# Designing a minibinder against FliS

The target is the bacterial flagellar secretion chaperone FliS.

Target sequence: MGEMIWHHLPLFLARGTAMVDILDAYKETAITTMDRGKLVVMLYEGAIRFLRMAMEQIDAKDYIAKGRYIGRAQDIIWELNSVLNMELGGQIAQNLRSLYLYMNRRLNQANIKADKQIIQEVISLLEILHQGWKAIAE

Starting binder sequence: MTEEERRRRRRRLLRKLVRGPNPGANVDDDDDDVDYPGLDDPEDRAEFLAAVDRAHEENPDATDYELGIMFPAIYAAAVQRAAARRR

This is the structural model for those sequences.
Amino acid sequence: MGEMIWHHLPLFLARGTAMVDILDAYKETAITTMDRGKLVVMLYEGAIRFLRMAMEQIDAKDYIAKGRYIGRAQDIIWELNSVLNMELGGQIAQNLRSLYLYMNRRLNQANIKADKQIIQEVISLLEILHQGWKAIAE
Amino acid sequence: MTEEERRRRRRRLLRKLVRGPNPGANVDDDDDDVDYPGLDDPEDRAEFLAAVDRAHEENPDATDYELGIMFPAIYAAAVQRAAARRR
């Protein structure tokens, strides 16, 4: 069931306010900090996986599939922005928001140029955040 | 919380960030020798560490959970700026 969350999360999270309300209830009541941290870790892992798939599709010259994978990663990054803004206040939220905005702008450029180096830059940033959340979740 | 306790917390969280949740049996007190991938330029590393110190000082009531989110965000932003300078 946990592994299947990745297959359903983009659609579920992309449904907007209702999913955000559910996540808020979880972080206030039944879901512990560890459970919320694992959800965030799974979101980072999904985004990284889609970006690696996009790089494979650039190599295969399948630019339609590349664009789909980049788009899916961007959807996850937007959801991370939404979820984490609600958990965190002030300066922490602003730093993360700026970083996610940067990532999505760079991914737009990577999509236009089919540029794997830009995708790898974004993966490197996601890996840093992923490592930080893994340290908290464990 | 004392200044020494805050410095120890900061050092512990930064080690987890760079080396992972369980960095093995290192536990030595020489954490100042930690490398930060993506911050090879000493000026970039110094800027990152100064930003960590400032954020910690500005948030004296921050929990380990909040610091554990804040420090990786500062690190990722520092890596992004260092990469932009190379472009």

Every gain, loss or unchanged result described here is a computed estimate rather than a measurement, as is every structure.

## Helix 3 and the end of helix 1

Round 1 makes Tyr65Ile/Met70Phe in the binder's helix 3, where Tyr65 rests against target Trp133 and Ile136, and Met70 against target Ile92. Predicted affinity falls sharply. The variant has no reliable placement on FliS, so contacts cannot explain the loss. Both new side chains are hydrophobic, which suggests that shape matters too.

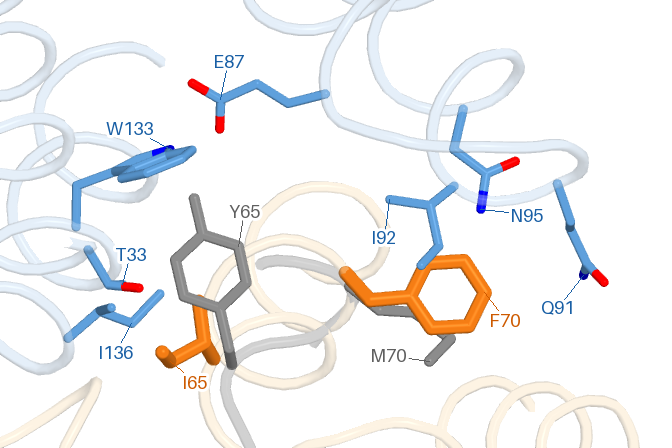
Tyr65Ile/Met70Phe is overlaid on the earlier pose, with old side chains gray, new ones orange and target residues, including Ile92, Trp133 and Ile136, blue. These views use one predicted model apiece and draw its polar contacts as dashes; the text counts only contacts that most of the models share.

Round 2 tries Tyr75Lys on the starting design, replacing a ring that lies on target Ile128. The variant is predicted to bind worse. Its position on the target is uncertain, but a flexible, charged lysine is probably a poorer cover for isoleucine than an aromatic ring.

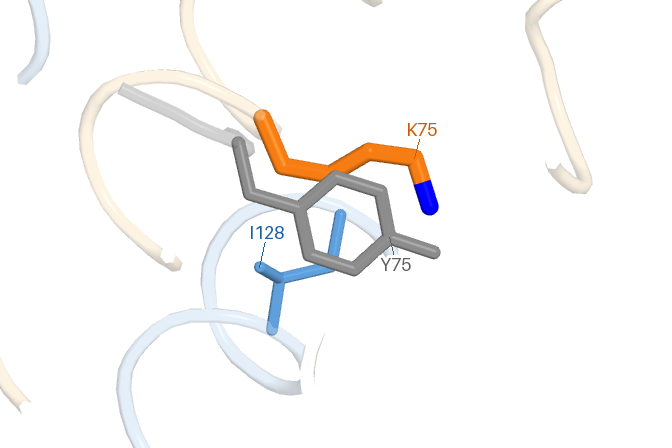
Tyr75Lys is shown beside target Ile128.

In round 3, Pro21Leu changes a helix 1 residue that touches target Glu138. Predicted affinity rises greatly, and this becomes the working design. The binder shifts, with Leu21 against target Glu127, Ile128 and Gln131. Binder Leu17 now reaches target Gln131, binder Ala76 meets target Leu99, and binder Arg87 hydrogen-bonds to target Tyr102. The benefit likely combines leucine's own nonpolar packing with a better seating of the whole binder.

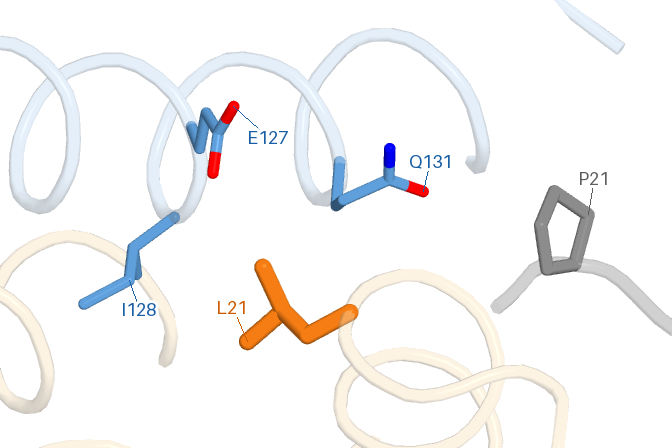
Pro21Leu is shown in the new pose with target Glu127, Ile128 and Gln131.

Round 4 applies Leu21Ala/Gly68Asp/Tyr75Phe. Binder Leu21 holds the contacts just described, Gly68 grazes target Gly132 and Ile136, and Tyr75 covers target Ile128. The result is predicted to bind worse than the working design. It docks differently, with Phe75 on target Leu88 and Ile92 and no lasting contact for Ala21 or Asp68. Shortening the leucine or putting a charge beside a nonpolar surface could each disfavor the previous arrangement.

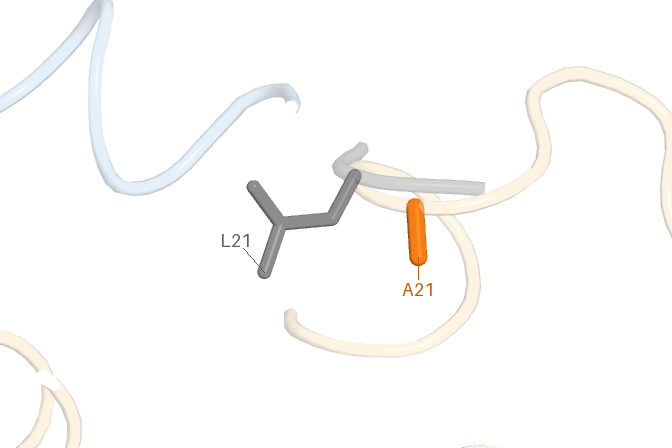
Leu21Ala is shown in the new pose, with no target residue near enough to draw.

Round 5 combines Lys16Arg/Gly68Phe/Gln80Tyr. Binder Lys16 leans on target Ala135, Gly68 sits at the edge of target Gly132 and Ile136, and Gln80 contacts target Tyr102 and Leu125. Predicted affinity drops steeply, and the edits are discarded. No dependable complex emerges. The two added rings may crowd the interface, though no single edit can be blamed.

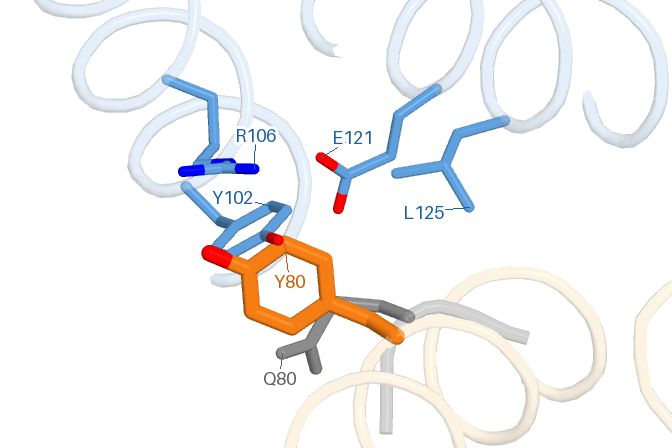
Gln80Tyr is overlaid on the earlier pose near target Tyr102, Arg106, Glu121 and Leu125.

## Along helix 3, from target Ile136 to Glu121

Round 6 introduces Tyr65Arg/Gln80Met. In the working design, Tyr65 touches target Ile136, while Gln80 lies against target Tyr102 and Leu125. This pair is predicted to bind better, and both edits are carried forward. Arg65 keeps the contact with target Ile136, and Met80 adds target Leu99 to the glutamine's partners. A flexible, nonpolar methionine plausibly suits this leucine-rich patch, although its effect is not separated from the arginine's.

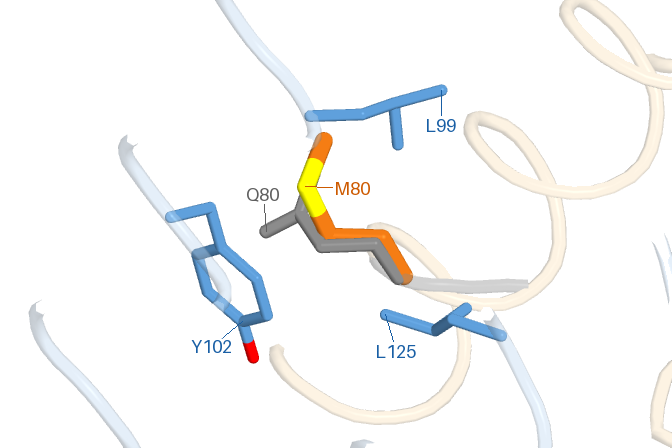
Gln80Met is shown with target Leu99, Tyr102 and Leu125.

The edits in round 7 are Ile69Ala/Ala76Gly. Binder Ile69 nestles among target Leu88, Trp133 and Ile136, and binder Ala76 among target Leu99, Ile128 and Leu129. A large fall in predicted affinity follows, and the binder cannot be placed with confidence. Both edits remove carbon from hydrophobic contacts, and glycine may also loosen the helix.

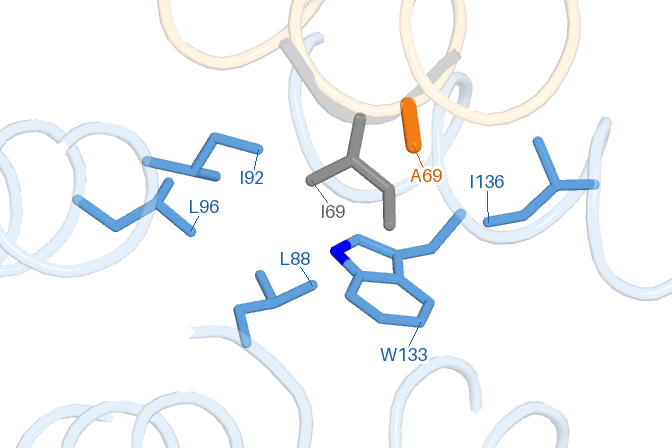
Ile69Ala is overlaid on the earlier pose among target Leu88, Ile92, Leu96, Trp133 and Ile136.

Round 8 tests Ala83Arg alone, at a position that only brushes target Glu121. The variant is predicted to bind worse and is set aside. Yet Arg83 lies against target Glu121 and hydrogen-bonds to its backbone and to target Ser124. These contacts do not explain the loss. Perhaps they fail to repay the cost of immobilizing a long side chain and stripping away its water.

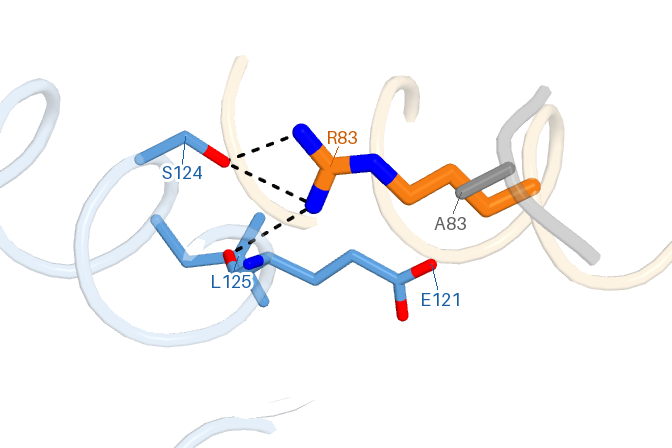
Ala83Arg is shown with target Glu121, Ser124 and Leu125.

Round 9 makes Gly68Leu/Tyr75Trp/Ala83Arg. Beforehand, Gly68 scarcely reaches target Gly132 and Ile136, Tyr75 rests on target Ile128, and Ala83 skims target Glu121. Predicted affinity rises, and all three edits enter the working design. Leu68 covers target Ala135 and Ile136, Trp75 stays on target Ile128, and Arg83 repeats its round 8 contacts. Elsewhere, binder Pro72 gains target Ile128 and Leu129, while binder Val79 loses target Ile128 and binder Met80 loses target Leu125. Since Ala83Arg alone is unfavorable, the gain probably comes from the added nonpolar surface of Leu68, Trp75 or both.

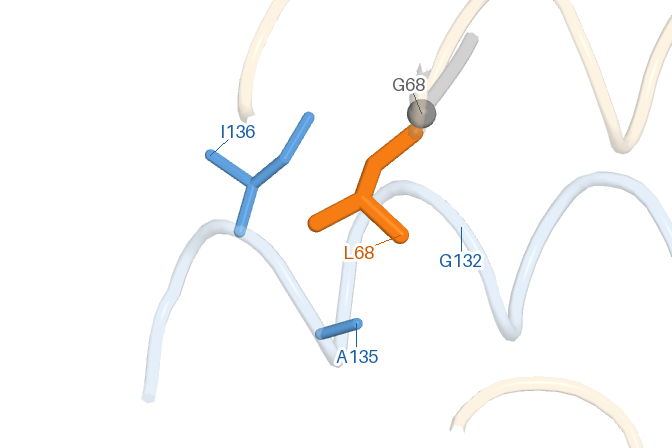
Gly68Leu is shown with target Gly132, Ala135 and Ile136.

In round 10, Leu68Val/Ala76Glu alters the leucine on target Ala135 and Ile136 and the alanine facing target Leu99, Ile128 and Leu129. The design is predicted to bind much worse. It adopts another orientation, in which Val68 has no stable partner and Glu76 lies against target Leu84, Leu96 and Trp133. The alanine's hydrophobic niche probably cannot house a larger, charged group, though the valine may contribute.

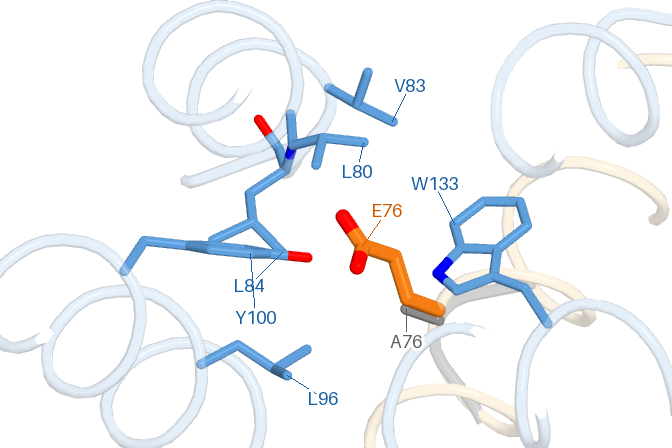
Ala76Glu is shown in the new pose among target residues including Leu84, Leu96 and Trp133.

## The rim of the interface

Round 11 tries Met70Phe/Ala77Lys, where Met70 contacts target Ile92 and Ala77 just reaches target Leu99. Predicted affinity is essentially unchanged, so the working design stays. Phe70 retains target Ile92, and Lys77 hydrogen-bonds to target Asn95. Unless the two effects cancel, phenylalanine is tolerated here. That points toward Tyr65Ile as the problem in round 1, although the surrounding design has since changed.

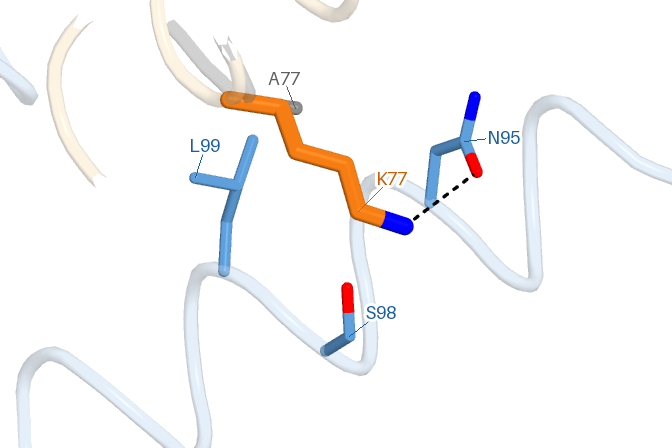
Ala77Lys is shown with target Asn95, Ser98 and Leu99.

Round 12 brings Leu17Ile/Ala77Gly. Binder Leu17 touches target Gln131, and Ala77 has its marginal contact with target Leu99. The variant is predicted to bind about as well and is not adopted. Both new residues keep those contacts, though binder Met80 loses target Leu99. Positions 17 and 77 appear fairly permissive.

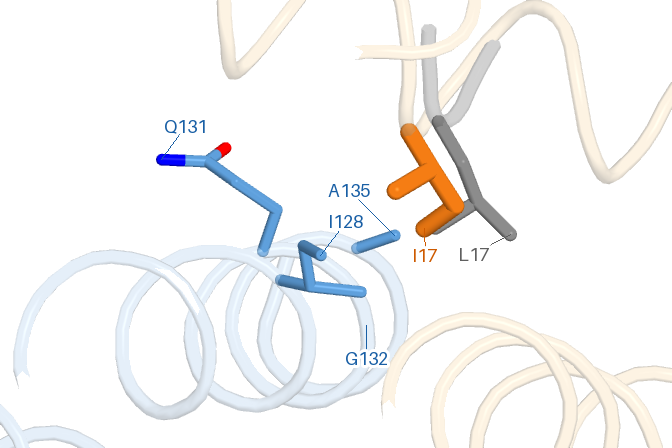
Leu17Ile is shown with target Ile128, Gln131, Gly132 and Ala135.

Round 13 makes the single edit Arg65Asp, at the residue lying against target Ile136. Predicted affinity falls. Asp65 still touches that isoleucine, so a lost partner is not the explanation. Arginine's long carbon stem may cover it better than a short carboxylate, or a negative charge may be unwelcome near the target's acidic C-terminal end.

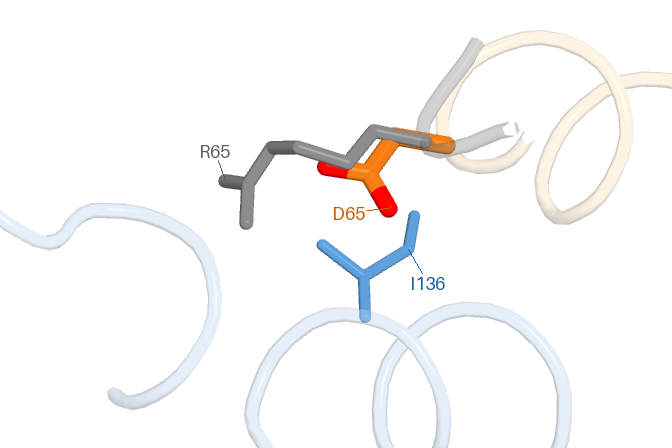
Arg65Asp is shown beside target Ile136.

In round 14, Leu68Met replaces the side chain covering target Ala135 and Ile136. Predicted affinity holds roughly level, and the working design keeps leucine. Met68 contacts only target Ile136, which suggests that a similarly sized nonpolar side chain reaching this residue is enough.

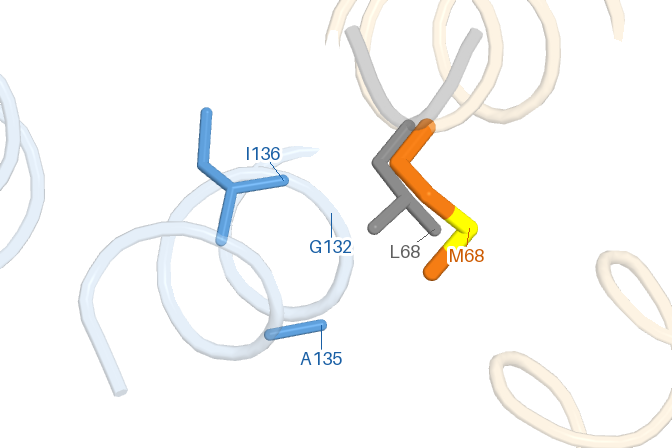
Leu68Met is shown with target Gly132, Ala135 and Ile136.

## The hydrophobic face around target Ile128 and Trp133

Round 15 applies Pro72Lys/Met80Glu. Binder Pro72 sits on target Ile128 and Leu129, and binder Met80 on target Leu99 and Tyr102. The variant is predicted to bind far worse, with no trustworthy bound arrangement. Each edit brings a charge to a largely nonpolar surface, where shedding water is likely to be costly.

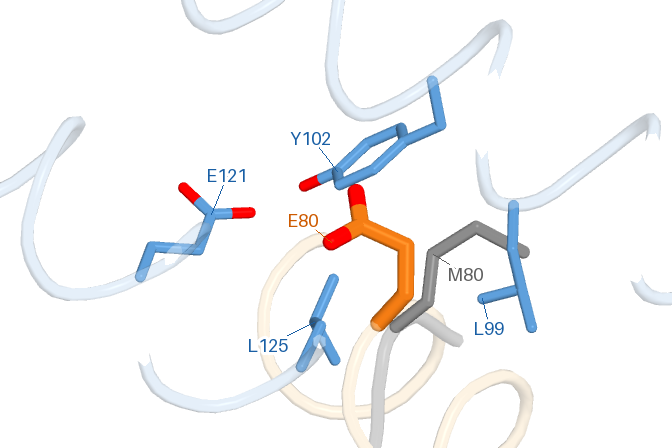
Met80Glu is overlaid on the earlier pose near target Leu99, Tyr102, Glu121 and Leu125.

Round 16 tests Leu21Gly/Trp75Tyr. Binder Leu21 spans target Glu127, Ile128 and Gln131, and Trp75 shares that isoleucine. Predicted affinity falls a long way. Tyr75 still meets target Ile128, but Gly21 makes no consistent contact, and binder Lys16 comes away from target Ala135. Given round 3, losing the leucine is the likelier cause, though the smaller ring may add to it.

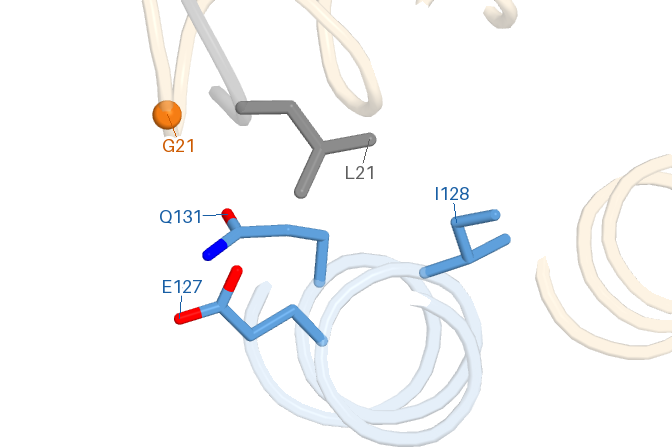
Leu21Gly is shown with target Glu127, Ile128 and Gln131.

Round 17 combines Leu68Ile/Ile69Leu/Val79Pro. Binder Leu68 contacts target Ala135 and Ile136; Ile69 meets target Leu88, Trp133 and Ile136; and Val79 rests on target Leu125. This design is predicted to bind much worse, and its placement is unresolved. A proline, lacking a backbone amide hydrogen, may disrupt this stretch of helix 3, but the altered branching at the other two positions could also matter.

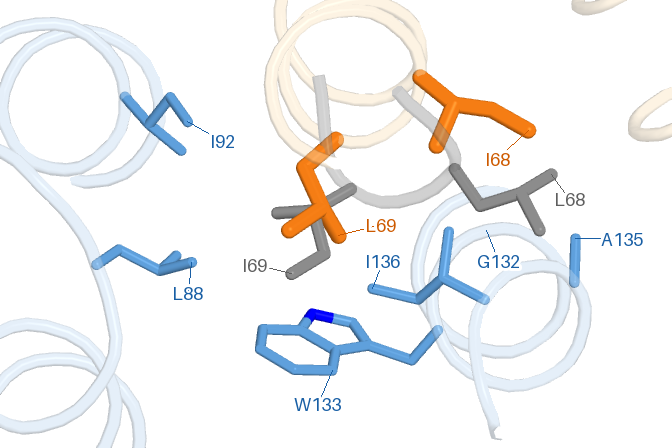
Leu68Ile/Ile69Leu is shown with target residues including Leu88, Trp133, Ala135 and Ile136.

## The interface as a whole

The best design overall is the one from round 9, which is predicted to bind far better than the start and has a confidently modelled interface. It carries Pro21Leu/Tyr65Arg/Gly68Leu/Tyr75Trp/Gln80Met/Ala83Arg.

Final binder sequence: MTEEERRRRRRRLLRKLVRGLNPGANVDDDDDDVDYPGLDDPEDRAEFLAAVDRAHEENPDATDRELLIMFPAIWAAAVMRARARRR

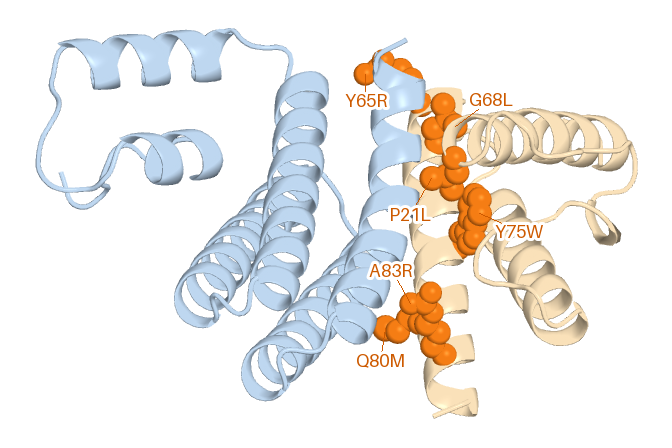
The final complex is shown with the target pale blue, the binder pale orange and side chains that differ from the start as orange spheres.

The predictions favor a binder that lays a continuous nonpolar face of helix 3 against FliS, supported from helix 1 by Leu21 on target Glu127, Ile128 and Gln131. That leucine is the only edit to give a large predicted gain by itself. Along helix 3, the favored pattern is leucine or methionine at 68 for target Ile136, isoleucine at 69 for target Leu88 and Trp133, an aromatic ring at 75 for target Ile128, and methionine at 80 for target Leu99 and Tyr102. Between them, the binder's compact Pro72, Ala73, Ala76 and Val79 fit against the target's leucines and Ile128. Much of this pattern is inferred from combined edits, and Ala73 is never varied.

At the rim, the predictions prefer arginine to aspartate at binder position 65 and allow some variety at 17, 70 and 77. Added hydrogen bonds from 77 or 83 bring no evident benefit of their own. The changes they suggest avoiding are charges on the binder's nonpolar face at 68, 72, 75, 76 or 80, smaller side chains at 21, 69 or 76, and a new proline at 79.